Student: The target is a DUF3168 domain-containing protein from Undibacterium.

Target sequence: MLIEEALFTALNASPQLSALPIRPYVAGPNDAAPYIVWSEPVGKRSSSLQGDSGLANPRFQIDVYSPDVIQASQLRKAVRDAILDSPILGAVHLIEGGTYEPDTKLFRYWQDFSLWFYD

Starting nanobody, numbered sequentially along the chain: QVQLQESGGGLVQAGGSLRLSCAASGRTFSIEEMGWFRQAPGKEREFVTAIVWSSGSTNYADSVKGRFTISRDNAKNTAYLQMNSLKPEDTAVYYCAGIASDSEQGPEYIIYWGQGTQVTVSS

In silico complex, binder last:
Amino acid sequence: MLIEEALFTALNASPQLSALPIRPYVAGPNDAAPYIVWSEPVGKRSSSLQGDSGLANPRFQIDVYSPDVIQASQLRKAVRDAILDSPILGAVHLIEGGTYEPDTKLFRYWQDFSLWFYD
Amino acid sequence: QVQLQESGGGLVQAGGSLRLSCAASGRTFSIEEMGWFRQAPGKEREFVTAIVWSSGSTNYADSVKGRFTISRDNAKNTAYLQMNSLKPEDTAVYYCAGIASDSEQGPEYIIYWGQGTQVTVSS
């Protein structure tokens, strides 16, 4: 199973998230808020020296966007719960933040996760 | 090069407790995260728990929540797994994994594995 499939499966298991657009990197041109975007941040890489070549520790960022700050905060919690409860991601929450995006007029909450995943 | 060494495994009756340790050693290195995995005979290796070194953030597999606790001691470069209320299905080889940088390997973080320690829970 690909990490992208596992992320979607984890998020889609949440009834709060399953009806929303869930997209890699950018929302589609016709996606209406609220929506969820995930990405793999650029940075340091993890690799194994010891022969368990199937296990990786990627870092992923997951963003929620909403025109309503209360809804954005609720979706942030739903994302965190969905990722941490996944039986296949081995996830640990790293850091989070939030901002208002003036160009789109959306509140954005983002969260980074460490994932222990067989790829 | 960083090395991880597990200890604390053994035979215990159901309902008992064990404490596993995973000590990291080597020349100049920095730990980002440490975790525990386990592999029962005939099964794939599975995630048990992990701790982020800087923040202390943790997560646990559902099968061990409320019974297992991960902690760390920064001064000793050691992670601990306190296993309480052990069940026969917890029988496995327990592996420590660590994400660490090593000055000889450059600035990148590398996954290091311990050799594993056997935990056997009898009914």
């Amino acid at each position: 199973m690909l990490i992208e499939e596992a992320l979607f499966t984890a998020l889609n298991a949440s009834p709060q998230l399953s009806a929303l657009p869930i997209r890699p990197y950018v929302a589609g041109p016709n996606d209406a808020a609220p929506y969820i975007v995930w990405s793999e941040p650029v940075g340091k890489r993890s690799s194994s020296l010891q022969g368990d070549s199937g296990l990786a520790n990627p870092r992923f960022q997951i963003d929620v966007y909403s025109p309503d700050v209360i809804q954005a905060s609720q979706l942030r919690k739903a994302v965190r719960d969905a990722i941490l409860d996944s039986p296949i991601l081995g996830a640990v929450h790293l850091i989070e933040g939030g901002t208002y995006e003036p160009d789109t007029k959306l509140f954005r909450y983002w969260q980074d996760f460490s994932l222990w995943f067989y790829d | 090069q960083v090395q991880l060494q597990e200890s604390g495994g053994g035979l215990v009756q159901a309902g008992g407790s064990l404490r596993l340790s995973c000590a990291a050693s080597g020349r100049t290195f920095s730990i980002e995260e440490m975790g525990w995995f386990r592999q029962a005979p005939g099964k794939e290796r599975e995630f048990v728990t992990a701790i982020v070194w800087s923040s202390g953030s943790t997560n646990y597999a559902d099968s061990v929540k409320g019974r297992f606790t991960i902690s760390r001691d920064n001064a000793k470069n050691t992670a601990y797994l306190q296993m309480n209320s052990l069940k026969p299905e917890d029988t496995a080889v327990y592996y420590c994994a660590g994400i660490a940088s090593d000055s000889e390997q450059g600035p990148e973080y590398i996954i290091y594995w311990g050799q594993g320690t056997q935990v056997t829970v009898s009914s």

All structures and binding effects discussed here are computed, not measured.

Is the nanobody's P107->G variant predicted to retain less affinity for the target than the starting design?

Tutor: No, it retains about the same. Neither proline nor glycine makes steady contact with the target from this CDR3 position. The starting design remains our template, the best so far and the base for the next change.

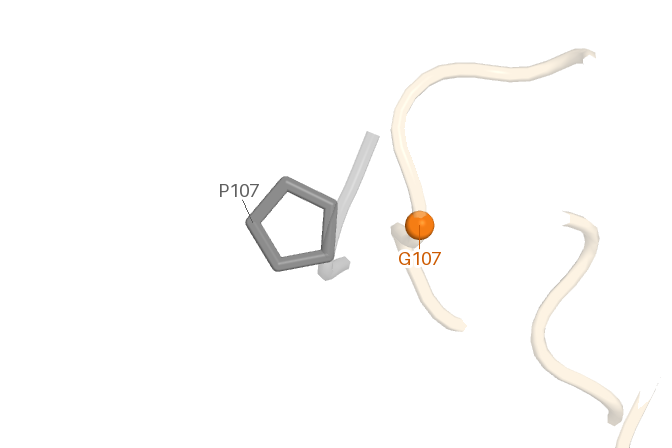
P107->G, with no target residue near enough to draw; close-ups show old side chains in gray, new ones in orange and target residues in blue. Only one of the repeated predictions is pictured each time, with dashes for its possible hydrogen bonds; a bond that most other predictions lack is treated as absent in the text.

Student: Is Q105->Y a neutral change for predicted binding?

Tutor: Yes, essentially neutral. The CDR3 glutamine has no lasting contact, while tyrosine rests against target L49. That added contact brings no clear benefit, so the template keeps Q105.

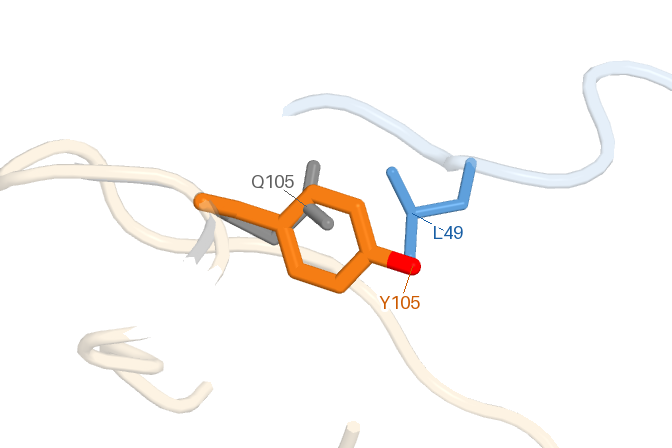
Q105->Y beside target L49.

Student: Is the S57->V/Y112->F variant expected to hold onto the target as well as the template?

Tutor: No, it holds on less well. In CDR2, valine only grazes target V92 and H93, as serine does. In CDR3, phenylalanine brushes target L49, where tyrosine has no steady contact. Elsewhere, binder N59 stops packing against target A91, and binder D62 comes near target D85. Repulsion between those negative charges may contribute, but neither change can be singled out.

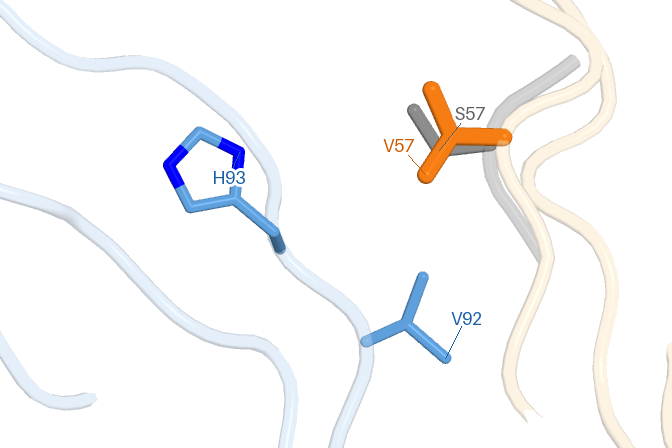
S57->V with target V92 and H93.

Student: In the model, does E33->F/S57->F tighten or loosen the complex?

Tutor: It loosens it greatly, leaving no reliable binding pose. In the template, CDR1's E33 hydrogen-bonds to target S114 and W116, which a phenylalanine side chain cannot do. That is a plausible cause, though the second ring, replacing a serine at the edge of the interface, could also matter.

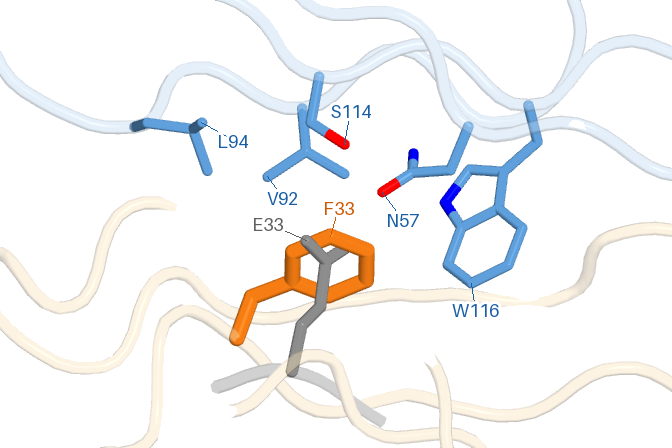
E33->F amid target N57, V92, L94, S114 and W116.

Student: Does A50->R/T58->G retain less predicted affinity than the template?

Tutor: Yes, far less, and its placement on the target becomes uncertain. Both original CDR2 residues lightly touch target V92, and A50 also reaches target W116. A long, charged arginine probably suits those hydrophobic neighbours poorly, and glycine may make the backbone too flexible. The two effects can't be separated.

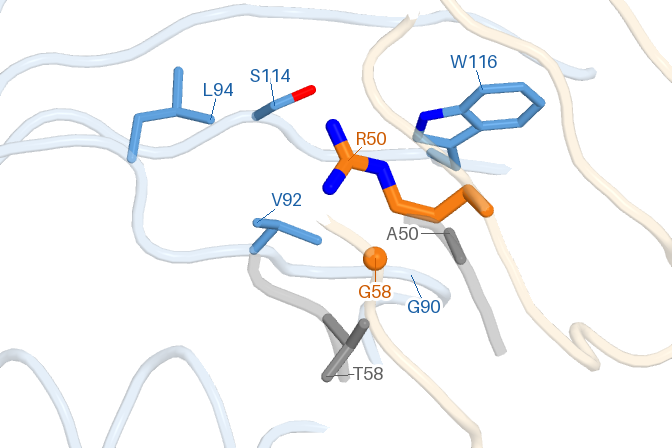
A50->R/T58->G near target G90, V92 and W116.

Student: Is E32->A/I111->F neutral as far as modelled binding goes?

Tutor: No, it's strongly detrimental, and no dependable pose emerges. In the template, CDR1's E32 forms a salt bridge with target R59, while CDR3's I111 nestles against target S47, A56 and W116. Alanine removes the charge and phenylalanine adds bulk, so either could be responsible.

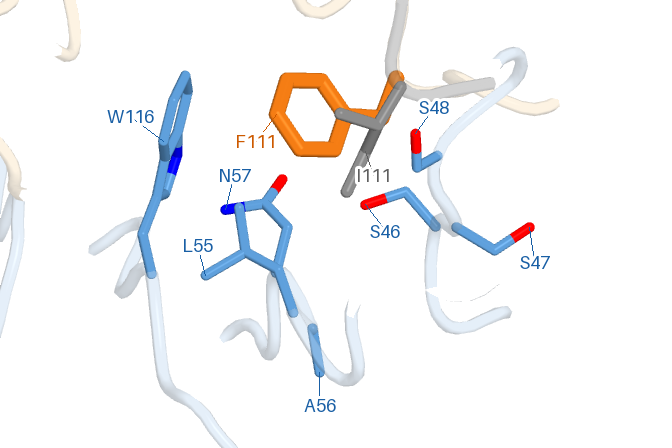
I111->F among target S47, A56, N57 and W116.

Student: With S57->Y/N59->Y, is the nanobody predicted to hold on as well as before?

Tutor: No, much less well, with no settled pose. Binder S57 makes only glancing contacts, but CDR2's N59 hydrogen-bonds to the backbone of target L84 and A91 and lies against those residues and V92. Tyrosine may be unable to reproduce that close polar fit, although its share of the loss is unclear.

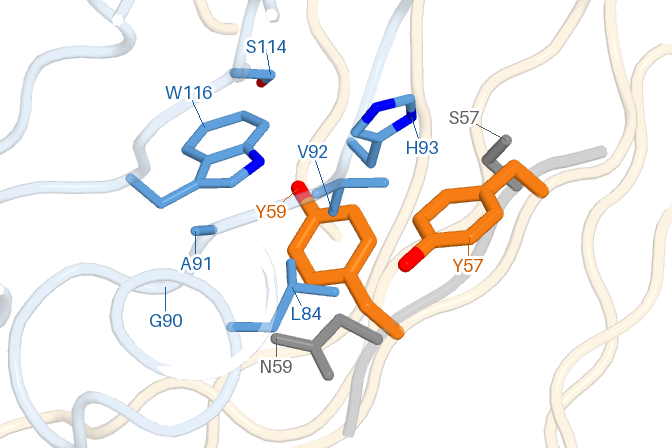
S57->Y/N59->Y laid onto the template's pose, near target L84, A91, V92 and H93.

Student: Does I99->F/I111->Q tighten or loosen the computed complex?

Tutor: It loosens it sharply, and the model finds no convincing arrangement. Both CDR3 isoleucines lean on target W116, with I99 also meeting target N57. Making one larger and the other polar plausibly disrupts their shared hydrophobic cover over the tryptophan.

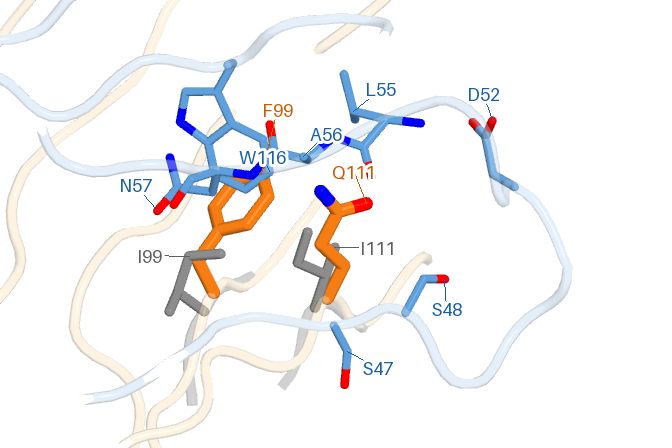
I99->F/I111->Q laid onto the template's pose, near target S47, A56, N57 and W116.

Student: Is N59->W expected to retain less affinity than the template?

Tutor: Yes, far less, and there is no trustworthy pose from which to read new contacts. This time position 59 alone accounts for the result. The likely reading is that a large ring cannot replace the slim amide that bonds to the backbone of target L84 and A91.

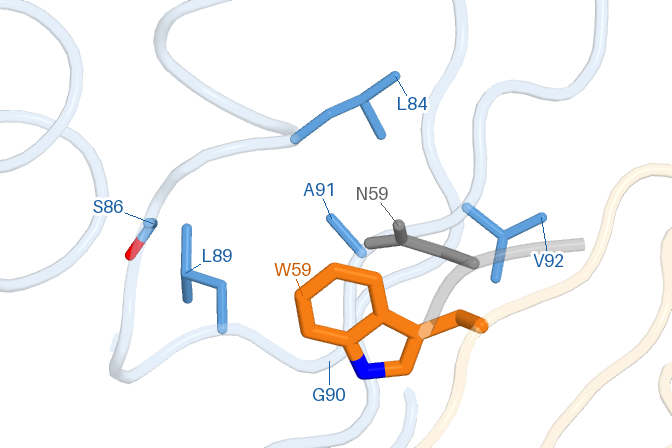
N59->W near target L84, G90, A91 and V92.

Student: Is A50->G neutral in the predictions?

Tutor: No, it's detrimental. Alanine lightly touches target V92 and W116, whereas glycine keeps only the touch on V92. Removing the methyl group may leave a gap beside the tryptophan. We still have the starting design as template.

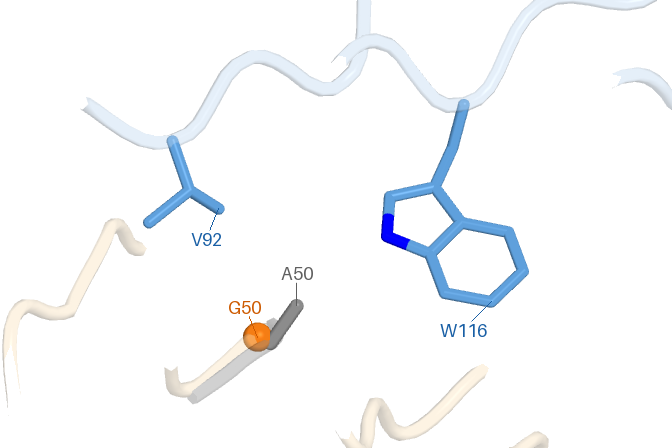
A50->G with target V92 and W116.

Student: Does A50->L still hold onto the target as well in the model?

Tutor: Yes, and even better. Leucine packs against target G90 and W116, suggesting that it fills space alanine leaves empty. Binder E32 and E33 also gain contact with target L94, and binder N59 with target G90.

There are costs: binder E33 loses its hydrogen bond to target W116, binder F47 its packing there, and binder N59 its bond to the target L84 backbone. Even so, A50->L becomes the template.

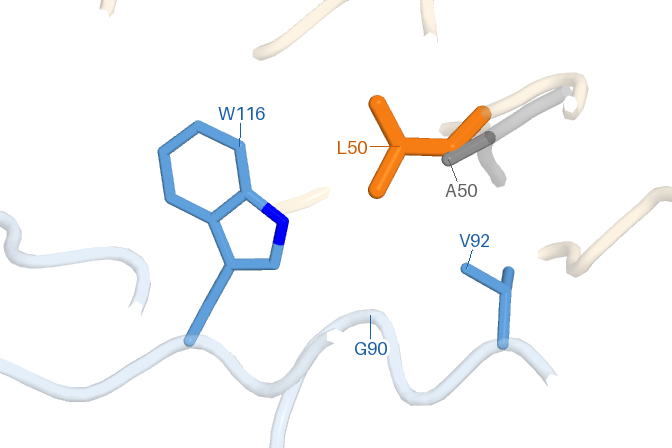
A50->L with target G90, V92 and W116.

Student: Does L50->V/N59->Q tighten or loosen the predicted complex?

Tutor: It tightens it greatly. Valine keeps leucine's contacts with target G90 and W116. Glutamine keeps asparagine's packing on target G90 and bond to the A91 backbone, and restores the bond to the L84 backbone. Binder E33 regains its hydrogen bond to target W116 and binder I99 packs against target N57, while binder E33 and E44 lose packing on target L94 and Y118, respectively.

Perhaps valine fills the space with less crowding while the longer amide reaches the backbone more easily, but neither change is tested alone. Both are carried into the new template.

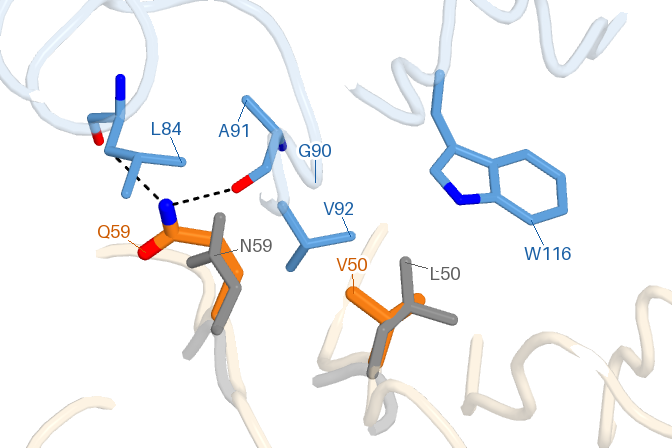
L50->V/N59->Q with target L84, G90, A91 and W116.

Student: Does E33->Q/V50->W retain less computed affinity than this template?

Tutor: Yes, much less. Glutamine keeps the hydrogen bond to target S114 and packs on L94, but loses the bond to W116. The new tryptophan meets target V92 and W116 instead of G90 and W116. Binder E32 also leaves target L94, and binder I111 leaves target A56. Excess bulk at 50, the lost charge at 33, or both may be at fault.

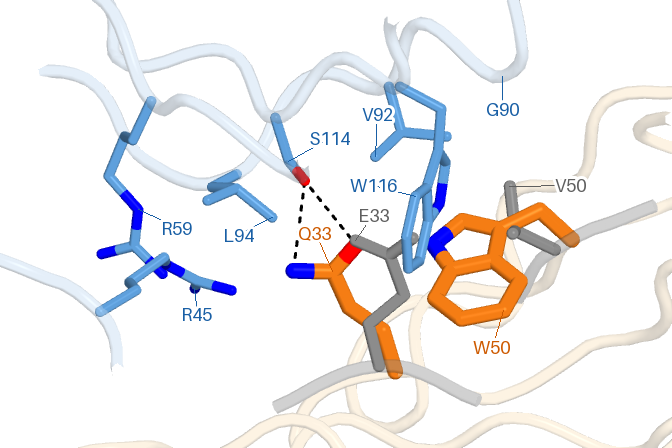
E33->Q/V50->W with target G90, V92, L94, S114 and W116.

Student: Is E32->L/Y109->V predicted to be neutral for binding?

Tutor: No, it's very detrimental. In this template, E32 forms salt bridges with target R45 and R59 and packs on L94; leucine merely skims R59. CDR3 position 109 trades a faint contact with target R45 for one with K44. Binder E33 loses its bond to target W116, and the binder's own R45 its packing on target S53. The missing salt bridges are the likeliest cause, though the changes come together.

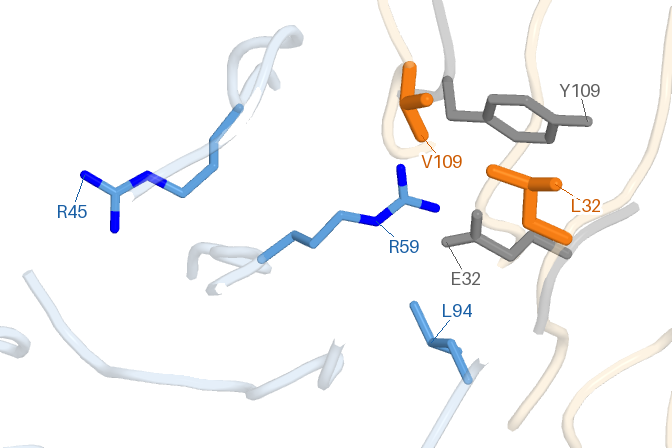
E32->L/Y109->V with target R45, R59 and L94.

Student: Is E33->Y expected to hold on as well as the template?

Tutor: No, far less well. Yet tyrosine keeps the hydrogen bonds to target S114 and W116, adds one to N57, and packs against V92, L94 and S114. Binder Y109 also gains contact with target R59.

Meanwhile, binder E32 loses its salt bridge to target R45, binder V52 its packing on target L94, and binder I99 its packing on target N57. The ring may gain its contacts at its neighbours' expense, and glutamate's charge may matter too.

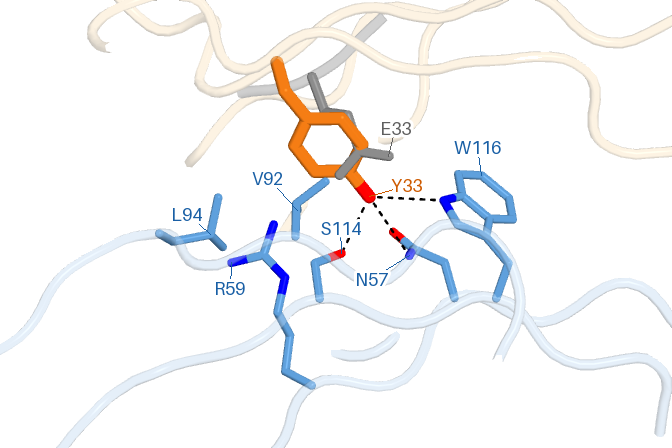
E33->Y with target N57, V92, L94, S114 and W116.

Student: In the model, does I111->Y tighten or loosen the complex?

Tutor: It loosens it markedly. Tyrosine keeps isoleucine's contacts with target A56, N57 and W116, exchanges S47 for R45 and S46, and hydrogen-bonds to the N57 backbone. However, binder E32 loses both its salt bridge to target R45 and its packing on L94, and binder E33 its bond to target W116. The larger side chain seems to disturb CDR1's fit.

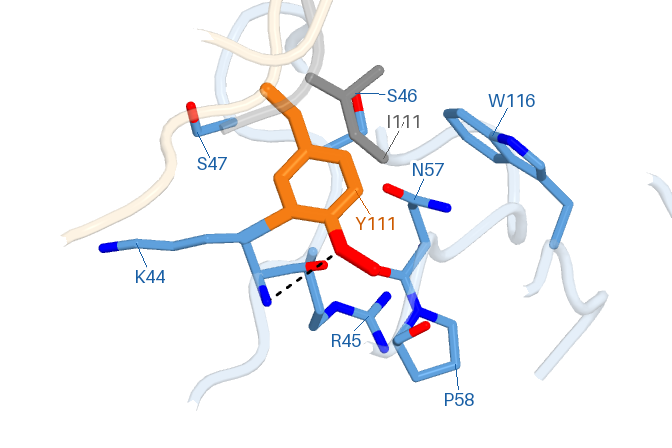
I111->Y with target R45, S46, N57 and W116.

Student: Is E32->G/T58->I predicted to retain less affinity than the template?

Tutor: Yes, far less. Glycine has no steady contact, giving up the salt bridges to target R45 and R59 and the packing on L94. Isoleucine, like threonine, only brushes target V92. Binder I111 gains a backbone-to-backbone hydrogen bond with target S47, but binder E33 loses its bond to target W116 and binder V50 its contact with target G90. Losing E32 probably matters most, though it is never replaced on its own.

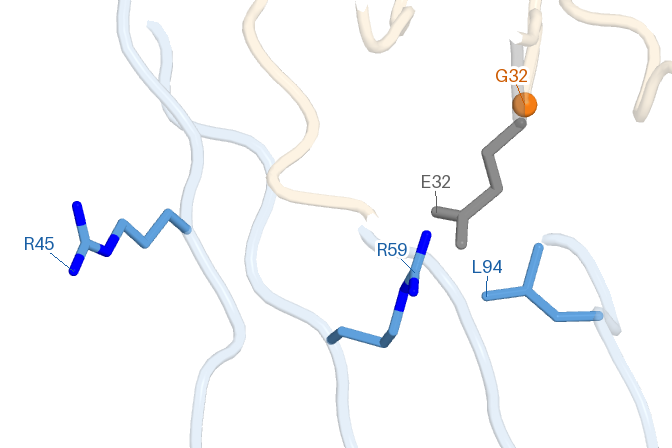
E32->G with target R45, R59 and L94.

Student: Which design comes out best overall?

Tutor: The one carrying A50->V/N59->Q relative to the start. It has a confidently modelled interface and is predicted to bind far better than the starting nanobody.

Its sequence: QVQLQESGGGLVQAGGSLRLSCAASGRTFSIEEMGWFRQAPGKEREFVTVIVWSSGSTQYADSVKGRFTISRDNAKNTAYLQMNSLKPEDTAVYYCAGIASDSEQGPEYIIYWGQGTQVTVSS

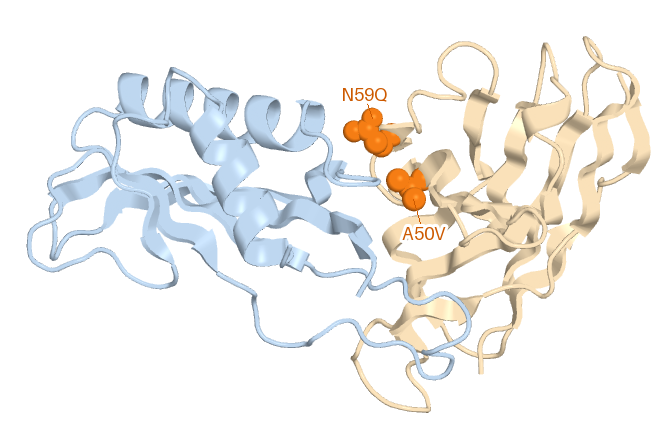
The whole final complex, with the target pale blue, the binder pale orange and side chains that differ from the start as orange spheres.

Student: What does this target want from a binder?

Tutor: The predictions favor a snug hydrophobic cover around target W116, supplied by the binder's V50, I99 and I111 and its framework residues F37 and W113. Position 50 does best with a moderate aliphatic side chain, valine or leucine. Binder F47 and V52 extend the packing to target L89, G90, V92 and L94.

Around that core, they favor specific polar partners in the binder: glutamate at 32 for target R45 and R59, glutamate at 33 for target S114 and W116, and an amide at 59 for the backbone of target L84 and A91. The best combination pairs Q59 with V50.

They argue against glycine at 50 and large aromatic replacements at 33, 59 and 111. Paired changes also cast doubt on removing the charge at 32 or placing arginine or tryptophan at 50. The changes at 105 and 107 make little difference. Above all, the predictions favor side chains that fit while preserving their neighbours' salt bridges and hydrogen bonds, over those that simply touch more of the target.